A binder for this site on the chaperone NapD from Hyphomicrobium faced a mixed surface: β-strands that display valine, isoleucine and tyrosine side chains among several glutamates. It had to cover the nonpolar groups without burying a carboxylate that lacked a partner. The starting binder was a 115-residue nanobody, numbered here sequentially rather than by an antibody scheme. All structures and outcomes below were computed, and remain unverified predictions.

Target sequence: MRDSDRGAVVHISSAVIRCLPAAVETVRGCIEALGMAEVVHVEGNKLIVIIEGPSSGTVGDCLTQISAYEGVVSAAMVYEQVEPAESAGEEA

Starting nanobody: QVQLQESGGGLVQAGGSLRLSCAASGSTSIILATTWYRQAPGKQREWVATMFSSGRTRYASSVEGRFTLSRDNAKNTVYLQMNSLKPEDTAVYYCNLFEVYGGYWGQGTQVTVSS

The predicted pose of the binder on its target:
């Protein structure tokens, strides 16, 4: 079934976001408001984020948006896993 | 180095219930998500459900309403409560831990649902 519908995957990526100390709470809220990203851990100025979306491009766009938030110093993907979203290719 | 142990599989009648466990041990790292997959003979691996470290959950449409994720943080264990089981739920169920630097898979636990 997977061979007939390549759009039925989810990309799950870990990312490290570094930001100015005063911006941590604001950046966390902005990240979580995206609807596809979640702040899992905060270690000082470093936020560990999980991002999921339908493609690497979508995840990359999310990181680009985060990198542009006020107070963000860097946003870098660390690890990505591609997984089937569910039984795909039955309808189309 | 994280090690996973799935348990709770077995043989059950259609309409019955099972609870699977995914216990993490070994080195401690930041776990971002725990995901259950299943694979029946001759089929591709199928995503079943994901629990994020926040406690947020997502379910495949084929199991939504019947399967429920829960966790015990003290034991580093995520549970998959499977209710109203059907013969088509028969598969080897795998647990995957997604952490900051990589993913880890367990060996799998067999679930067999008889009609």
């Amino acid at each position: 079934m997977r061979d007939s519908d390549r759009g039925a995957v989810v990309h799950i990526s870990s990312a490290v976001i570094r930001c100015l100390p005063a911006a941590v709470e604001t950046v966390r809220g902005c990240i979580e408001a995206l609807g596809m990203a979640e702040v899992v851990h905060v270690e000082g100025n470093k936020l560990i984020v999980i991002i999921e979306g339908p493609s690497s491009g979508t995840v990359g766009d999310c990181l680009t948006q985060i990198s542009a938030y006020e107070g963000v110093v860097s946003a870098a993907m660390v690890y990505e896993q591609v997984e089937p979203a569910e039984s795909a290719g039955e309808e189309a | 180095q994280v090690q996973l142990q799935e348990s709770g599989g077995g043989l059950v009648q259609a309409g019955g219930s099972l609870r699977l466990s995914c216990a993490a041990s070994g080195s401690t790292s930041i776990i971002l998500a725990t995901t259950w997959y299943r694979q029946a003979p001759g089929k591709q691996r199928e995503w079943v459900a994901t629990m994020f470290s926040s406690g947020r959950t997502r379910y495949a449409s084929s199991v939504e309403g019947r399967f429920t994720l829960s966790r015990d943080n003290a034991k580093n264990t995520v549970y998959l409560q499977m209710n109203s089981l059907k013969p088509e739920d028969t598969a080897v169920y795998y647990c995957n831990l997604f952490e900051v630097y990589g993913g880890y898979w367990g060996q799998g636990t067999q679930v067999t649902v008889s009609s």

## Candidate 1

With p.Ser54Asn + p.Gly102His, predicted binding deteriorated relative to the starting design. The binder's Ser54 (CDR2) had hydrogen-bonded to target Glu38, while Gly102 (CDR3) only grazed target Tyr79. The variant could not be placed reliably, and neither substitution could be singled out.

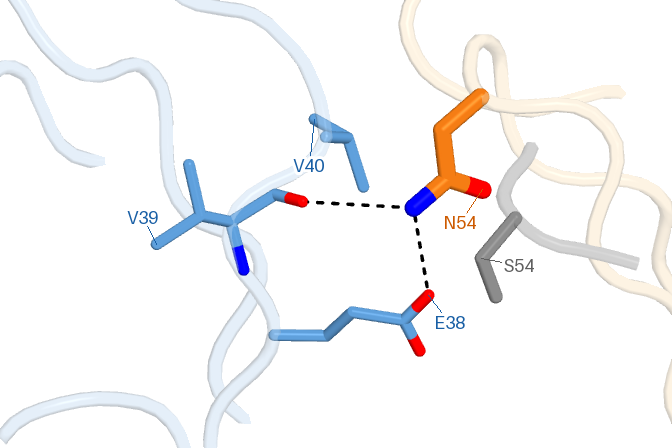
Substitution p.Ser54Asn near target Glu38, Val39 and Val40, with the old side chain gray, the new one orange and target residues blue. Throughout, dashed lines are the polar contacts of just the one model drawn; some don't hold up in repeat predictions, and the text doesn't count them.

## Candidate 2

Upon p.Phe52Tyr, the complex was predicted to form about as readily. Tyrosine kept this CDR2 position against target Ile50 and Glu52 and added a hydrogen bond to the latter. The binder shifted, however, and its Gly103 lost a backbone hydrogen bond to target Tyr79, perhaps cancelling the gain. The starting design was retained.

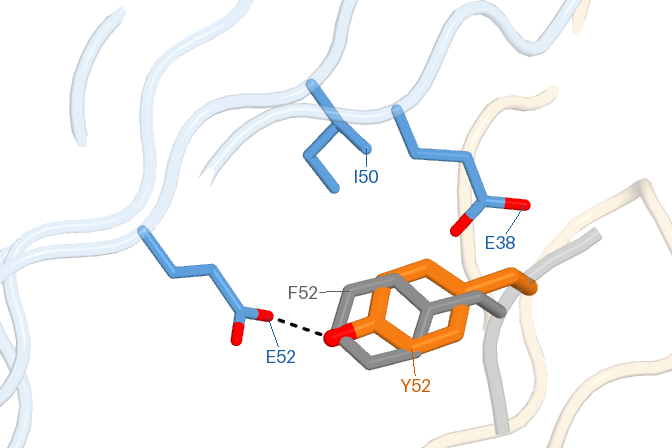
Substitution p.Phe52Tyr near target Glu38, Ile50 and Glu52.

## Candidate 3

The pair p.Asn96Asp + p.Tyr101Ser greatly impaired predicted binding. In CDR3, Asn96 had hydrogen-bonded to target Gln81 and Tyr101 had covered target Val78. No dependable arrangement emerged for the variant. A new negative charge near target Glu83, the missing ring, or both may have been responsible.

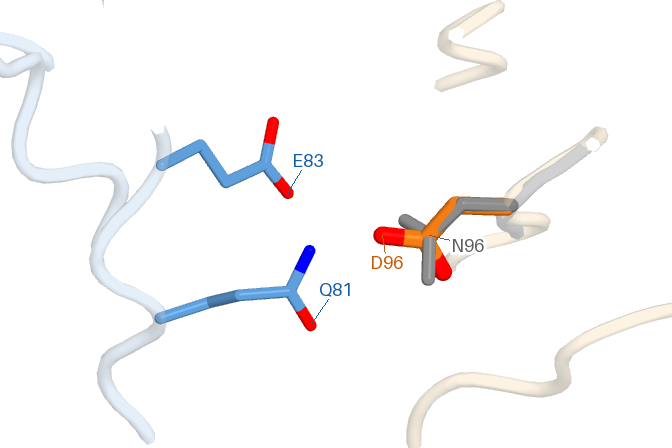
Substitution p.Asn96Asp, laid onto the earlier design's pose, near target Gln81 and Glu83.

## Candidate 4

After p.Phe98Met, the computed affinity was higher. Phe98, in CDR3, had touched target Ile12, Ser13, Ser14, Ile50, Tyr79 and Gln81; methionine kept all but Ile50. A flexible, still nonpolar chain may have fitted this strand surface better than a rigid ring. This became the best design so far.

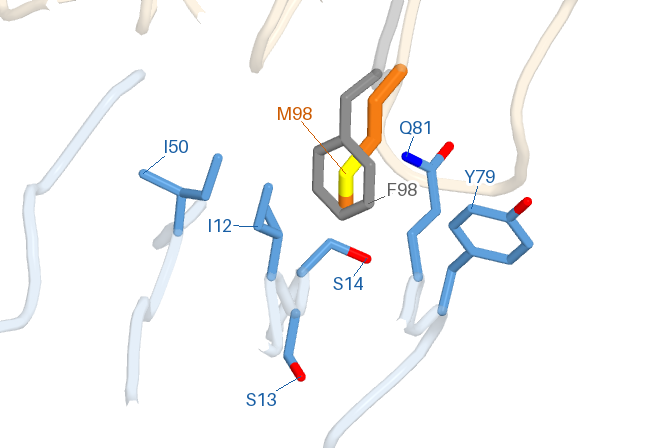
Substitution p.Phe98Met among target Ile12, Ser13, Ser14, Ile50, Tyr79 and Gln81.

## Candidate 5

With p.Arg58Asn, predicted binding deteriorated relative to the best design so far. In CDR2, Arg58 had lain against target Glu52 in a salt bridge, whereas asparagine offered only a hydrogen bond. The binder's Arg56 also lost its salt bridge to target Glu38, although Ser54 gained a backbone hydrogen bond there. The short amide apparently replaced neither the packing nor the charge pairing.

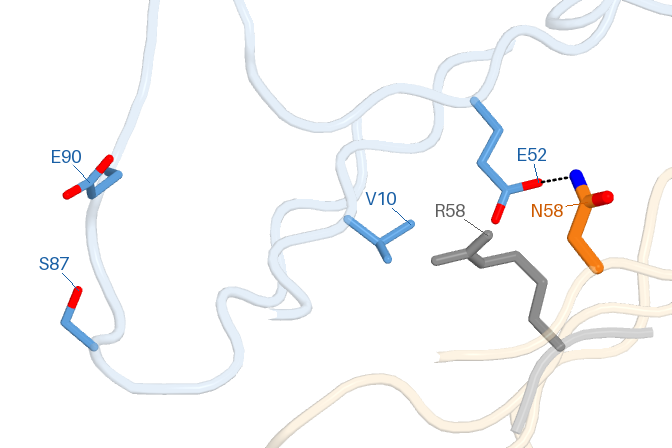
Substitution p.Arg58Asn near target Val10, Glu52, Ser87 and Glu90.

## Candidate 6

Upon p.Ser53Arg + p.Tyr101Glu, the modelled complex formed less readily. Ser53 (CDR2) had only skirted target Glu38 and Val40; arginine lay against Val40 and hydrogen-bonded to its backbone, while the binder's Leu32 lost contact with it. Glu101 still touched target Val78, now joined by the binder's Val100. Displacing leucine or setting a carboxylate against valine could each have been costly.

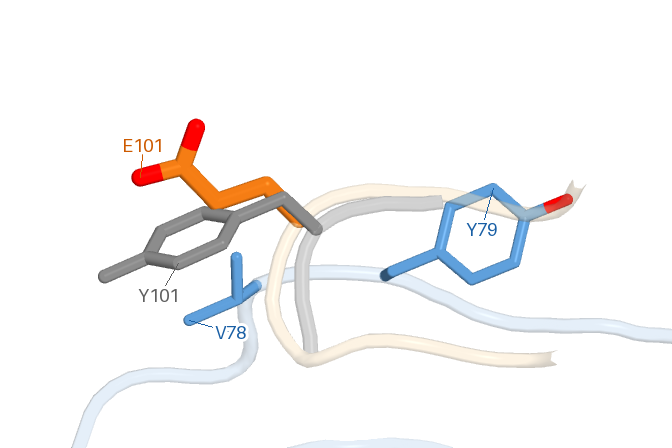
Substitution p.Tyr101Glu near target Val78 and Tyr79.

## Candidate 7

The pair p.Tyr59Leu + p.Met98Gln severely impaired predicted binding. Tyr59 (CDR2) had made marginal contact with target Glu86, whereas Met98 sat centrally, between target Ile12 and Tyr79. The variant's placement was uncertain. Burying a polar amide at position 98 was a plausible cause, but was not tested alone.

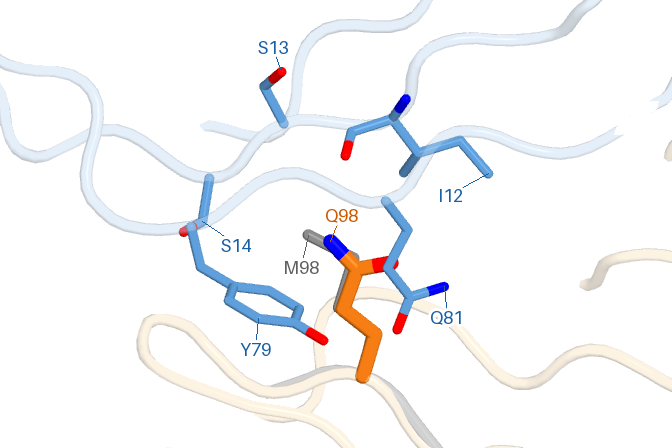
Substitution p.Met98Gln, laid onto the earlier design's pose, among target Ile12, Ser13, Ser14, Tyr79 and Gln81.

## Candidate 8

After p.Ile30Leu, the expected affinity was lower. Leucine preserved this CDR1 position's contact with target His41 and also reached Ile48, so the contacts did not explain the decline.

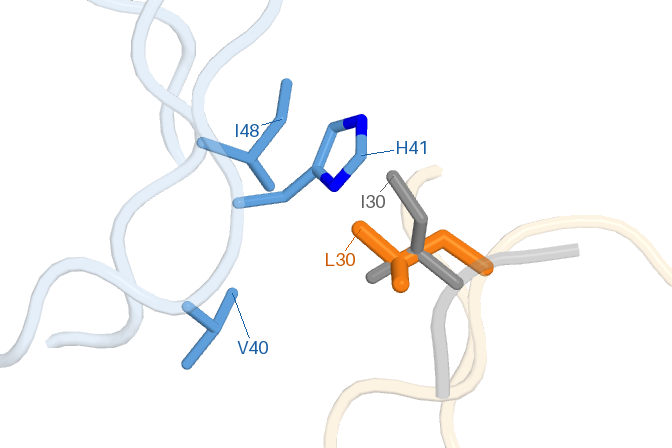
Substitution p.Ile30Leu near target Val40, His41 and Ile48.

## Candidate 9

With p.Phe52His, predicted binding deteriorated. In the best design so far, the binder's Phe52 met target Ile12, Ile50 and Glu52. Histidine kept the latter two and hydrogen-bonded to Glu52, but lost Ile12. As with tyrosine, the added bond brought no net benefit, suggesting that nonpolar contact mattered more here.

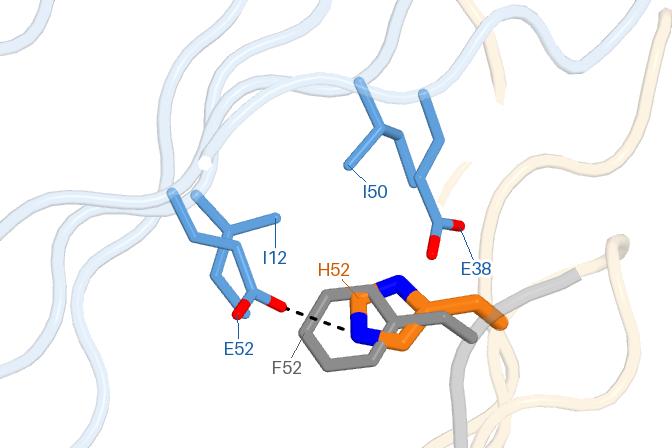
Substitution p.Phe52His near target Ile12, Glu38, Ile50 and Glu52.

## Candidate 10

Upon p.Phe52Leu, the complex was predicted to form more readily. Leucine gave up target Ile50 but kept Ile12 and Glu52, and the binder's Arg58 gained contact with target Val10. A smaller hydrophobic side chain may have let CDR2 settle more comfortably against the strands. Leu52 was carried forward with Met98.

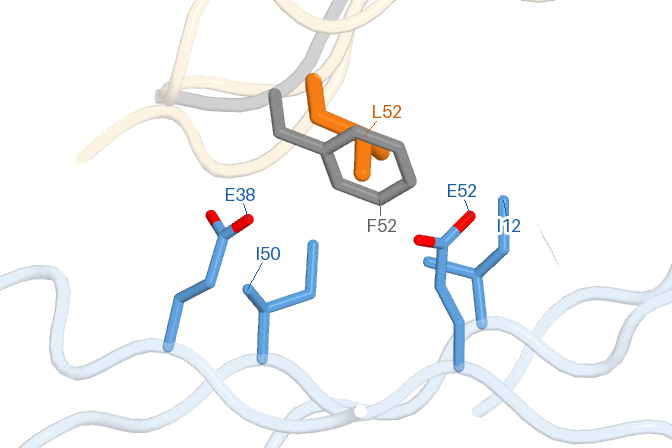
Substitution p.Phe52Leu near target Ile12, Glu38, Ile50 and Glu52.

## Candidate 11

The pair p.Arg56Thr + p.Tyr101Phe impaired predicted binding. Arg56 (CDR2) by now formed a salt bridge with target Glu52; threonine lost it and merely brushed Glu38. Phe101 still covered target Val78. The binder's Arg58 also lost a hydrogen bond to the backbone of target Pro84, and Val100 left target Ile48. The missing salt bridge was a likely contributor, although the substitutions were not separated.

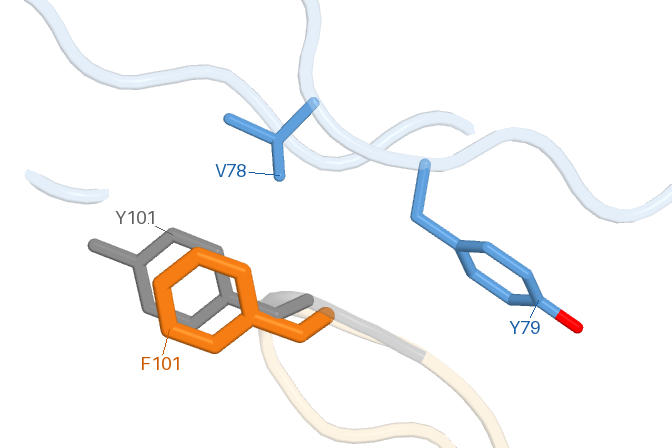
Substitution p.Tyr101Phe near target Val78 and Tyr79.

## Candidate 12

After p.Tyr101Gly, the computed affinity was much lower. Tyrosine had rested on target Val78, but glycine scarcely reached it or Tyr79. New contacts from the binder's Leu32 to target Ile48, and from Val100 to Val78, did not compensate. Removing the ring probably reduced nonpolar burial and may have loosened CDR3.

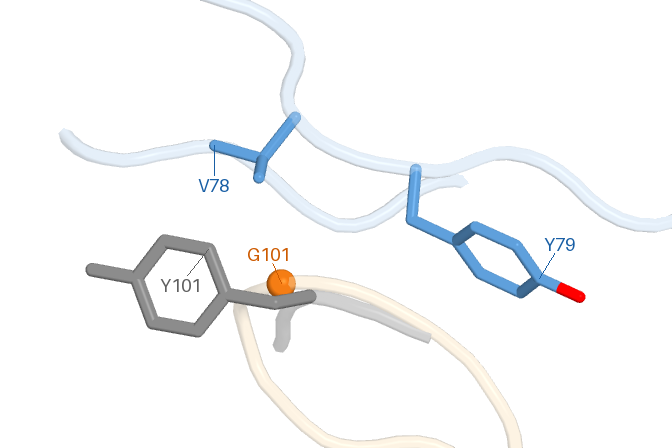
Substitution p.Tyr101Gly near target Val78 and Tyr79.

## Candidate 13

With p.Ser54Arg, predicted binding remained essentially unchanged. In place of serine's hydrogen bond to target Glu38, arginine lay along that residue, formed a salt bridge with Glu32 and hydrogen-bonded to the Val39 backbone. The binder's Ser61 also met target Ser87. The cost of ordering and desolvating a long side chain may have offset these gains. Ser54 was kept.

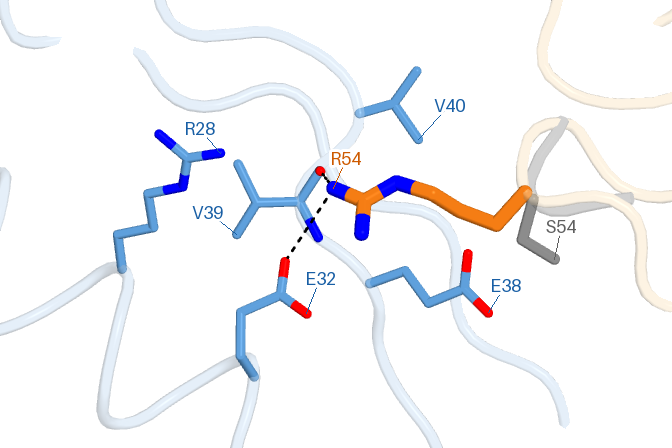
Substitution p.Ser54Arg near target Arg28, Glu32, Glu38, Val39 and Val40.

## Candidate 14

Upon p.Arg58Asn, now alongside Leu52, the modelled complex formed far less readily. Here Arg58 had touched target Val10, formed a salt bridge with Glu83 and hydrogen-bonded to the Pro84 backbone. Asparagine made only a hydrogen bond to target Glu52, and the binder shifted. Its Trp47 and Thr50 lost hydrogen bonds to Glu83, and Trp47 moved from Pro84 to Val10. New contacts from the binder's Arg45 to Pro84 and the Gly103 backbone to Tyr79 did not compensate. The penalty probably exceeded that in candidate 5 because more now depended on the arginine.

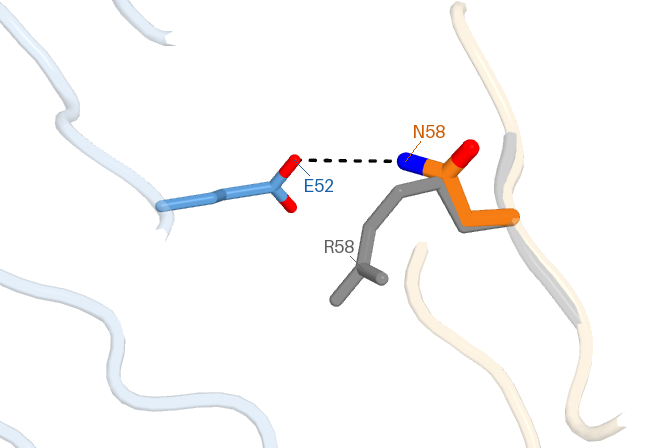
Substitution p.Arg58Asn near target Glu52, with the old binder laid onto the new pose.

## Candidate 15

The substitution p.Arg58Glu greatly impaired predicted binding. Arginine's links to target Val10, Glu83 and Pro84 gave way to a model too uncertain to interpret. Repulsion from target Glu52, Glu83 and Glu86 was a reasonable explanation.

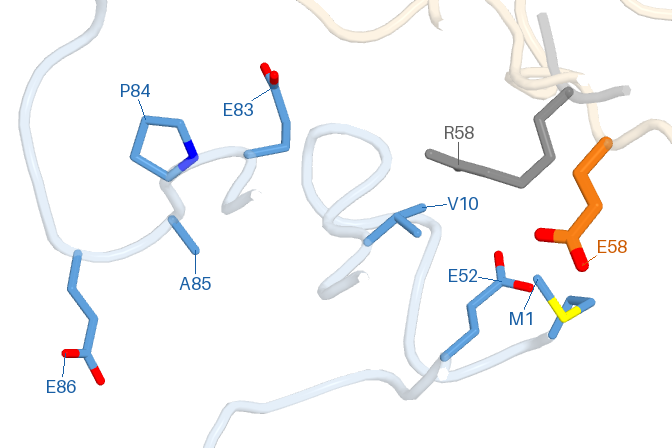
Substitution p.Arg58Glu near target Val10, Glu52, Glu83, Pro84 and Glu86.

## Candidate 16

After p.Arg58Tyr + p.Gly103Asn, the predicted affinity was higher. Tyr58 gave up arginine's bonds to target Glu83 and Pro84, but spread across Val10, Glu52, Ala85 and Ser87 and hydrogen-bonded to Glu52. In CDR3, Asn103 hydrogen-bonded to target Tyr79, which glycine had hardly reached.

Target Glu83 changed partners, losing the binder's Thr50 and its hydrogen bond with Trp47, but gaining packing and a hydrogen bond from Tyr37. Trp47 additionally reached target Ala85. Positive charge at position 58 thus appeared dispensable in this setting, although neither substitution could be credited alone. Both were carried forward.

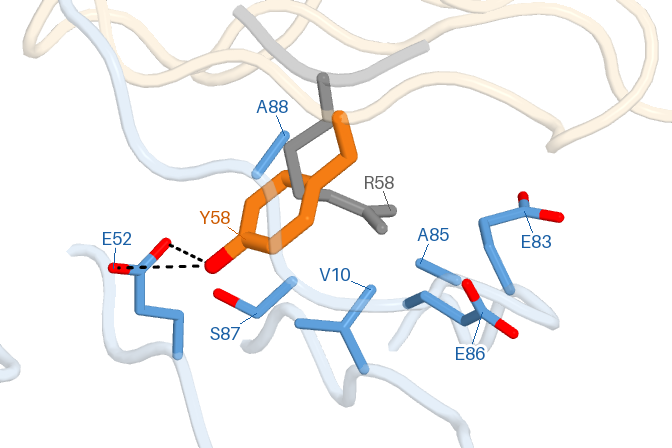
Substitution p.Arg58Tyr near target Val10, Glu52, Glu83, Ala85 and Ser87.

## Candidate 17

With p.Leu52Phe + p.Gly55Arg, predicted binding deteriorated sharply. Leu52 had contacted target Ile12 and Glu52, while Gly55 (CDR2) lay at the fringe of target Glu90 and Glu91. The variant had no reliable placement. Restoring phenylalanine reversed an earlier gain, but replacing glycine might also have strained the loop.

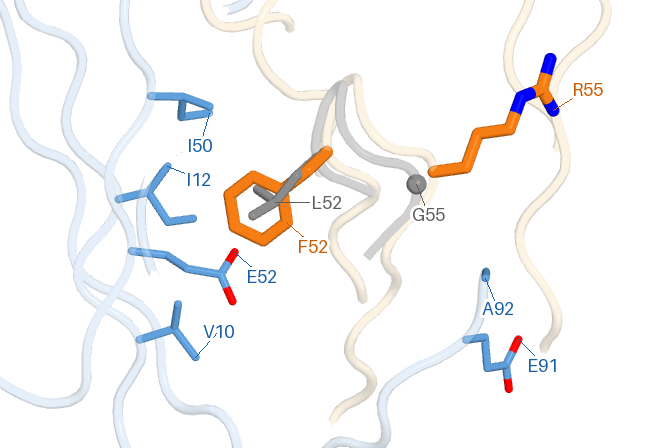
Substitutions p.Leu52Phe + p.Gly55Arg near target Val10, Ile12, Ile50, Glu52 and Glu91.

## The resulting design

Candidate 16 was the best overall. It carried p.Phe52Leu + p.Arg58Tyr + p.Phe98Met + p.Gly103Asn and was predicted to bind far better than the starting nanobody, with a confidently modelled interface.

Final sequence: QVQLQESGGGLVQAGGSLRLSCAASGSTSIILATTWYRQAPGKQREWVATMLSSGRTYYASSVEGRFTLSRDNAKNTVYLQMNSLKPEDTAVYYCNLMEVYGNYWGQGTQVTVSS

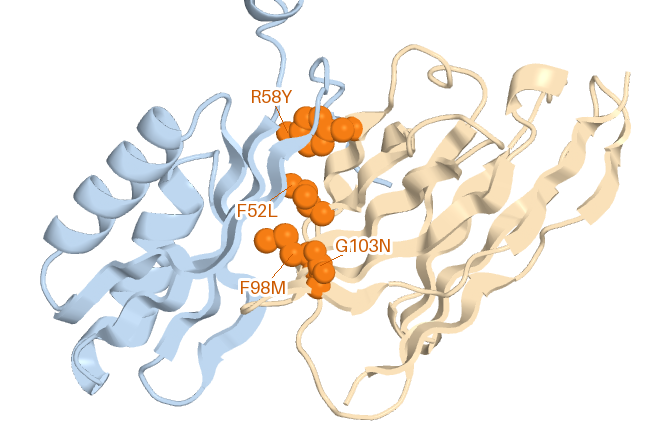
The whole final complex, with the target pale blue, the binder pale orange and side chains that differ from the start as orange spheres.

## What the predictions favored

At the center, the predictions favored nonaromatic hydrophobic side chains on the binder: Met98 against target Ile12, Ser13, Ser14 and Tyr79, and Leu52 against target Ile12 and Glu52. Around these, Ile30 and Leu32 covered target Val40, Val100 met Ile48 and Val78, and Tyr101 supplied a large side chain over Val78. Binder position 58 seemed to need reach and a hydrogen-bond donor, provided by arginine or, in the best design, by tyrosine accompanied by Asn103, which bonded to target Tyr79.

The target's glutamates were matched by donors or positive charge: Glu38 by the binder's Ser53 and Ser54, Glu52 by Arg56 and Tyr58, and Glu83 by framework Tyr37.

The predictions disfavored a short amide or an acid at position 58, histidine at 52, leucine at 30 and glycine at 101. Glutamine at 98, aspartate at 96 and loss of Arg56 were also suspect, though tested only in pairs. Extra contacts alone did not reliably improve predicted binding.